The binder covered a largely helical face of cytochrome c', where glycines and alanines left shallow patches among charged side chains, next to a cluster of aromatic residues. The starting design was a 64-residue helical minibinder. None of these binders was made or assayed, so all structures and binding effects are predictions.

Target sequence: AGLSPEEQIETRQAGYEFMGWNMGKIKANLEGEYNAAQVEAAANVIAAIANSGMGALYGPGTDKNVGDVKTRVKPEFFQNMEDVGKIAREFVGAANTLAEVAATGEAEAVKTAFGDVGAACKSCHEKYRAK

Starting binder, the first parent sequence: MSIKEILEYAKNNPDLSKEEKMAILDYLFENYGDDPELRKYPGLADLMLEAYEDEEDFYDLFRF

Predicted complex (target, then binder):
């Protein structure tokens, strides 16, 4: 069954929130005692969400607030789908690399891949997220 | 300033506040966000970790 615009916005925001929580676990491991198994698990969740087809959650009517559900996505996002697609593929690639590197147990390599995921998020947000 | 110069400045000035480090990141992504070389520079991950040390700022990075 299709999701309403409100449900689409809520669902995509939940996905981003859960990815952020897992990024936080990786950050804590990079800043403290490194637990390779925990980092790999978190990275795999992030990659799974990144590859889950979240583009389907940007349907008609999701370019604006719906009732009490607020979105920060700018109208330009919906007007520049070629660029959005490019950035999305770069994000997915960064997430996949993070999961691959996390499986090696090499903390310094994970830090680099982790930073790239963060950079991908920031790149999109500089163009397409309202303050 | 080039991407390299900006990142070296941040590396050489570890006493910058998190707000100043955030401003450096904002400048980089506003001016070089489309440049594929930006994400390849060593030290970008370090600067991001330093700038986003506050948990709320860090989690907000992922909110869309």
């Amino acid at each position: 069954a299709g999701l309403s615009p409100e449900e689409q916005i809520e669902t995509r925001q939940a996905g981003y929130e859960f990815m952020g929580w897992n990024m936080g676990k990786i950050k804590a491991n990079l800043e403290g005692e490194y637990n390779a198994a925990q980092v790999e698990a978190a990275a795999n969740v992030i990659a799974a969400i990144a590859n889950s087809g979240m583009g389907a959650l940007y349907g008609p009517g999701t370019d604006k607030n719906v009732g009490d559900v607020k979105t920060r996505v700018k109208p330009e996002f919906f007007q520049n789908m070629e660029d959005v697609g490019k950035i999305a593929r770069e994000f997915v690639g960064a997430a996949n690399t993070l999961a691959e590197v996390a499986a090696t147990g090499e903390a310094e390599a994970v830090k680099t891949a982790f930073g790239d995921v963060g950079a991908a998020c920031k790149s999109c947000h500089e163009k397409y997220r309202a303050k | 300033m080039s991407i390299k110069e900006i990142l070296e400045y941040a590396k050489n000035n570890p006493d910058l506040s998190k707000e100043e480090k955030m401003a450096i990141l904002d400048y980089l992504f506003e001016n070089y966000g489309d440049d594929p070389e930006l994400r390849k520079y060593p030290g970008l991950a370090d600067l991001m970790l330093e700038a986003y040390e506050d948990e709320e700022d860090f989690y907000d990075l992922f909110r869309f």

## Step 1: A45S

A45S, in binder helix 4, left computed binding about the same. Alanine had packed against target K111, whereas serine hydrogen-bonded to the backbone of target T112. One small contact apparently substituted for another, and the mutation was not kept.

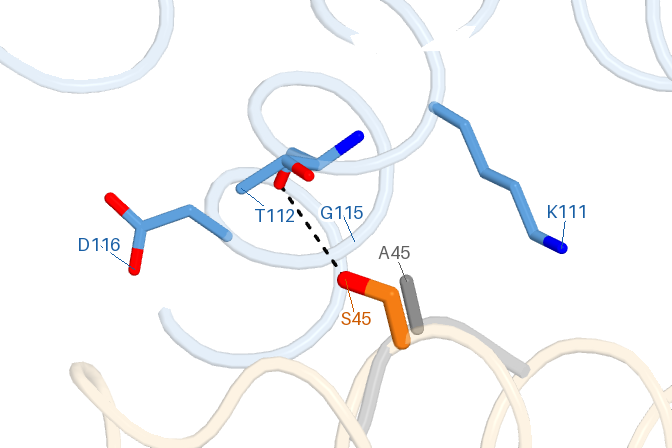
A45S beside target K111, T112, G115 and D116, with the old side chain gray, the new one orange and target residues blue. Throughout, dashed lines are the polar contacts of just the one model drawn; a bond that most other predictions lack is treated as absent in the text.

## Step 2: F64W

F64W, at the binder's C-terminus, was computed to be roughly neutral. Phenylalanine lay among target Y16, Y58, V73, F77, H125 and Y128. Tryptophan retained these neighbors and added hydrogen bonds to target Y58 and the R72 backbone. The cluster seemed to accept either ring, and the parent sequence kept F64.

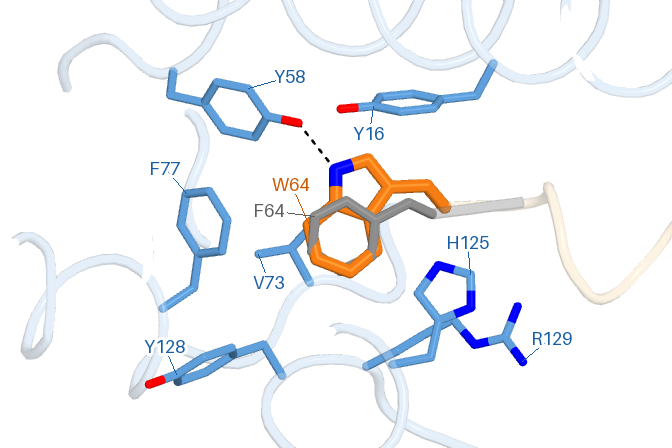
F64W among target Y16, Y58, F77, H125 and Y128.

## Step 3: Y52W

With Y52W in helix 4, the modelled interaction got weaker. Tyrosine had hydrogen-bonded to target K122, while tryptophan rested against target G118. Tryptophan has no hydroxyl to accept a bond from lysine, which may explain the loss. Y52 stayed.

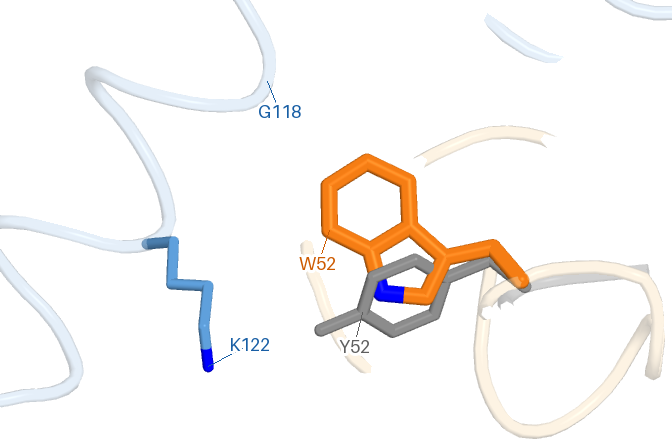
Y52W near target G118 and K122.

## Step 4: K4R and M22I

Computed binding went up with K4R in helix 1 and M22I in helix 2. Neither position touched the target steadily before or after, and binder L61 lost its contact with target C121, so the contacts did not explain the gain. Neither mutation could be credited separately, and both entered the parent sequence.

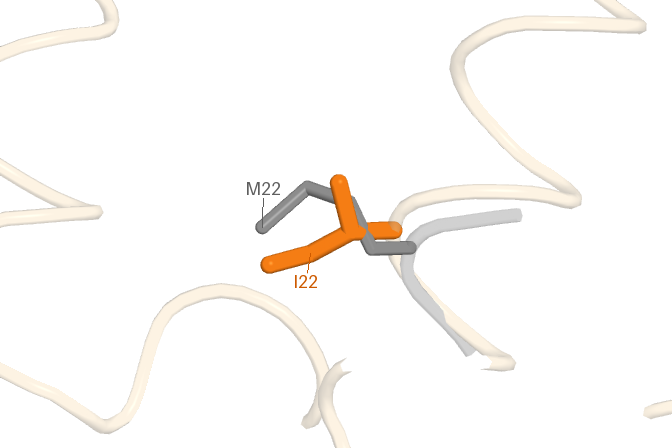
M22I, with no target residue near enough to show.

## Step 5: I6K

I6K, in helix 1, was expected to help slightly. Neither residue made a lasting target contact, although salt bridges from binder D34 and R39 to target K127 and D116, respectively, disappeared. The reason for the small gain was unclear. K6 was carried forward.

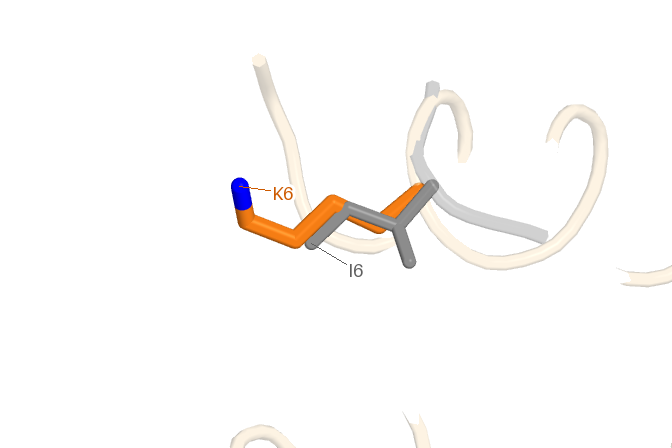
I6K, with no target residue within drawing range.

## Step 6: F29W and D46E

F29W in helix 2 and D46E in helix 4 together probably lowered computed binding. W29 kept phenylalanine's packing against target A119, K122, S123 and E126, adding hydrogen bonds to S123 and the A119 backbone. E46 preserved the salt bridge to target K111 but approached target E108. That repulsion may have offset the new bonds, though the two effects were not separated. The pair was discarded.

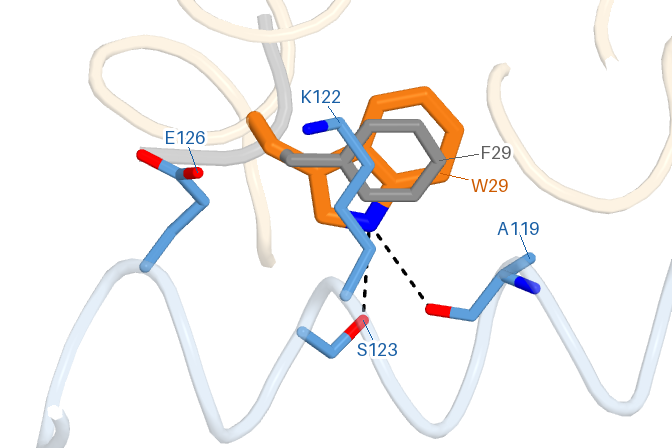
F29W against target A119, K122, S123 and E126.

## Step 7: M48F

The binder carrying M48F, in helix 4, was predicted to bind more tightly. Methionine had covered target G118 and A119; phenylalanine covered both and also reached target K122. A flat, rigid ring plausibly suited the surface left open by these small residues and the hydrocarbon stem of the lysine. F48 joined the parent sequence.

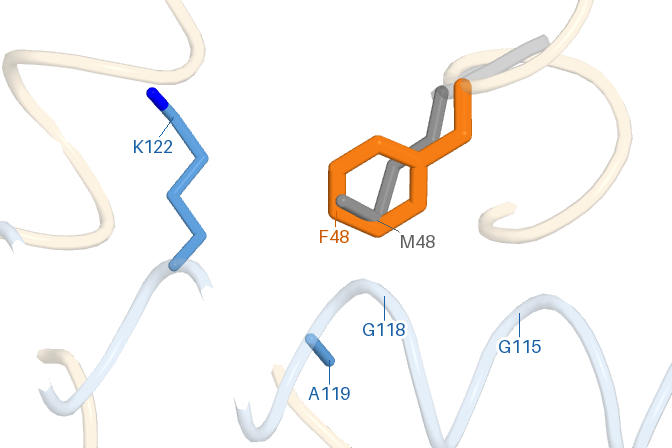
M48F facing target G115, G118, A119 and K122.

## Step 8: F48E

F48E was computed to be strongly unfavorable. Whereas the parent's ring had lain against target G118, A119 and K122, this variant could not be placed reliably on the target. Losing the ring and putting a carboxylate against a largely nonpolar patch was a likely cause. F48 remained.

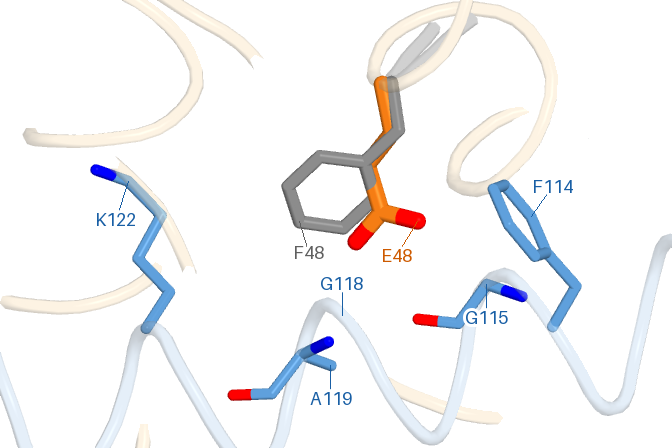
F48E with target F114, G118, A119 and K122.

## Step 9: F64R

Computed binding went down sharply with F64R. Arginine hydrogen-bonded to target Y16, Y58 and H125 but gave up phenylalanine's packing against target F77, Y128 and R129. The new bonds presumably could not repay the lost packing and the cost of drawing a charge out of water. The mutation was dropped.

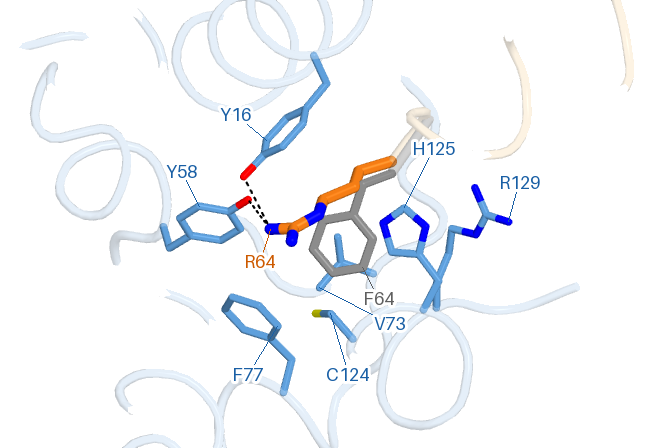
F64R among target Y16, Y58, V73, F77 and H125.

## Step 10: D26W and F29W

D26W and F29W, both in helix 2, made the modelled interaction much weaker. Position 26 traded its salt bridge with target K122 for packing against A119 and K122. The ring at 29 left target K122, S123 and E126 for G115 and G118, retaining A119. Two bulky rings may have displaced the helix, and neither was kept.

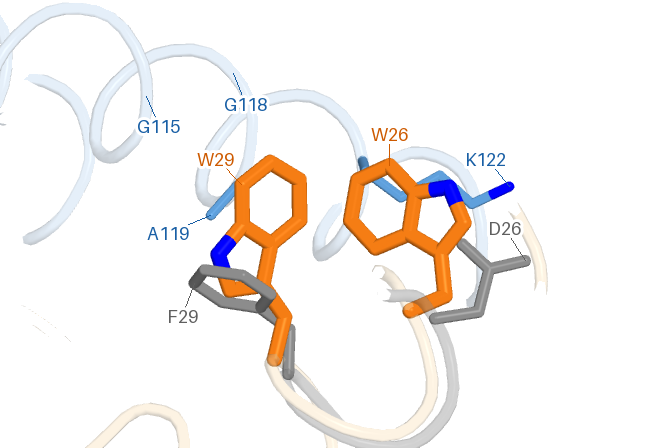
D26W and F29W near target G115, G118, A119 and K122, with the old binder superimposed on the new pose.

## Step 11: D46E

On its own, D46E was expected to hurt considerably. Glutamate retained aspartate's salt bridge to target K111 and added packing there, while binder F29 lost contact with target E126. These changes did not readily explain so large a penalty. The result suggested that E46 had also been a burden in step 6, although the parent sequence then differed. D46 stayed.

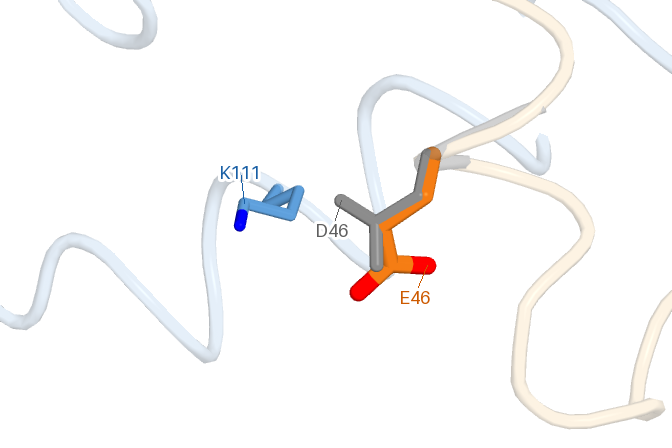
D46E beside target K111.

## Step 12: G43E

The loop mutation G43E was computed to be highly unfavorable. Neither residue contacted the target consistently, yet binder F29 came away from target K122, S123 and E126. Glycine may have permitted a backbone turn that positioned the surrounding helices, and it was retained.

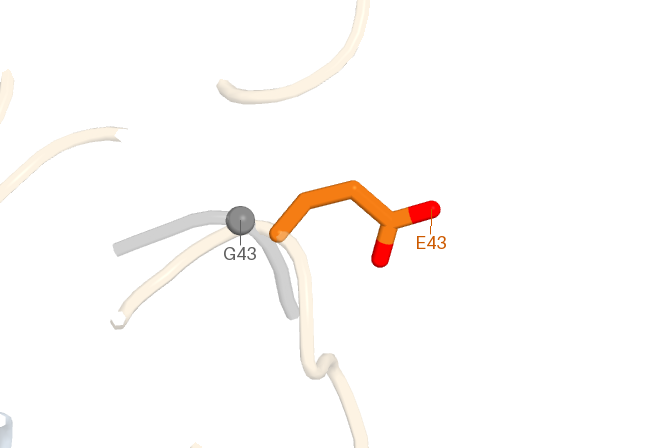
G43E, with no target residue close enough to appear.

## Step 13: F48Y and Y52W

With F48Y and Y52W in helix 4, the binder was predicted to bind far more weakly. The parent had engaged target K122 from both positions, but the variant had no dependable binding arrangement to compare. Y52W had already been unfavorable alone; a hydroxyl at 48 may have added a burial cost, but that was not isolated. Both were rejected.

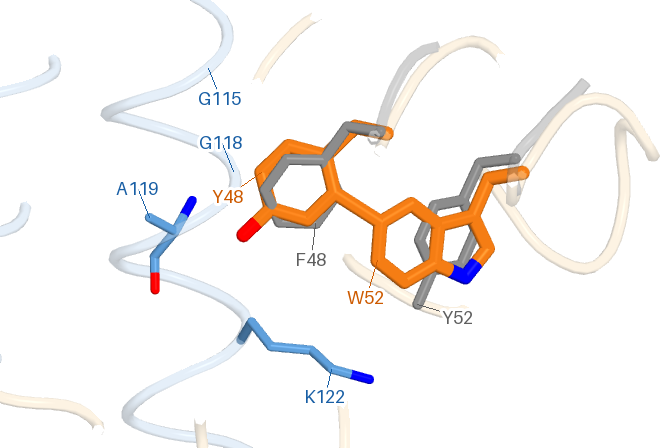
F48Y and Y52W with target G115, G118, A119 and K122.

## Step 14: A45W

A45W brought computed binding down steeply. Tryptophan extended alanine's contact with target K111 to T112 and G115, but binder F29 lost target S123 and E126, and binder R39 lost target A119. Since serine had been tolerated, bulk probably disturbed the wider fit. A45 remained.

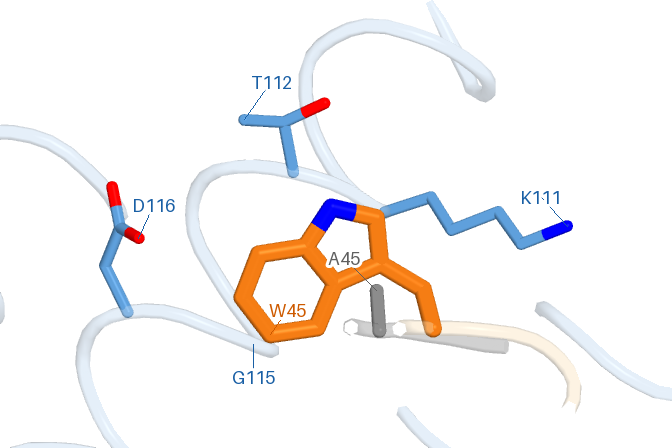
A45W beside target K111, T112, G115 and D116.

## Step 15: F29V and F48V

The modelled interaction got much weaker with F29V and F48V. V29 still met target K122, S123 and E126 but lost A119. V48 only grazed target G115, leaving the patch its predecessor had covered. Valine seemed too short to replace the rings, though each mutation's share was unknown. Neither was adopted.

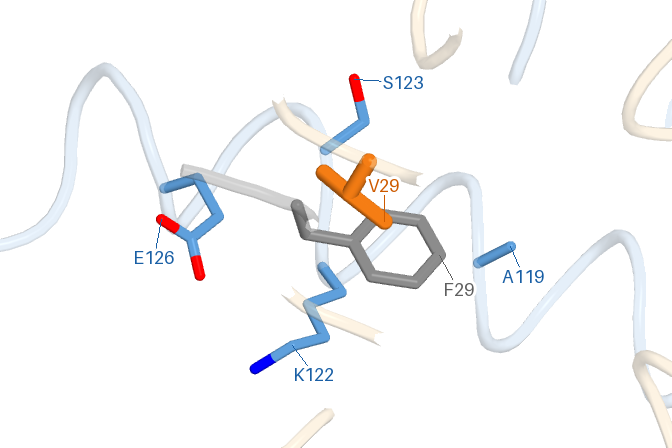
F29V against target A119, K122, S123 and E126.

## The resulting binder

The best design came from step 7 and carried K4R, I6K, M22I and M48F. It was predicted to bind far more tightly than the starting binder, with moderate confidence in the modelled interface.

Final sequence: MSIREKLEYAKNNPDLSKEEKIAILDYLFENYGDDPELRKYPGLADLFLEAYEDEEDFYDLFRF

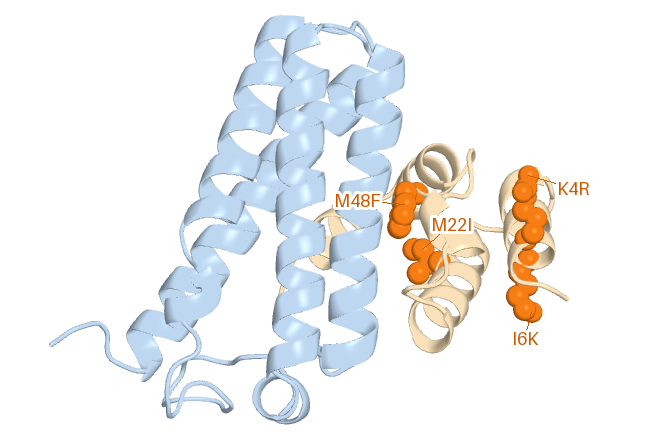
The final complex, with the target pale blue, the binder pale orange and side chains that differ from the start as orange spheres.

The predictions favored aromatic binder residues at three sites: phenylalanine at 48 over target G118 and A119, phenylalanine or tryptophan at 64 in the aromatic cluster, and, less certainly because it was never changed alone, phenylalanine at 29. Around them, the favored design paired binder Y52 and D26 with target K122, and binder D46 with target K111. Binder L49, F58 and F62 supplied further packing, and D60 and R63 supplied salt bridges, but none of these was varied. Away from the interface, the predictions preferred R4 with I22 and, slightly, K6.

They also favored a small residue at binder position 45 and glycine at 43. They disfavored charge at 48 or 64, tryptophan at 45 or 52, a longer acid at 46, paired tryptophans at 26 and 29, and paired valines at 29 and 48. Added local contacts often accompanied weaker computed binding when packing elsewhere was lost.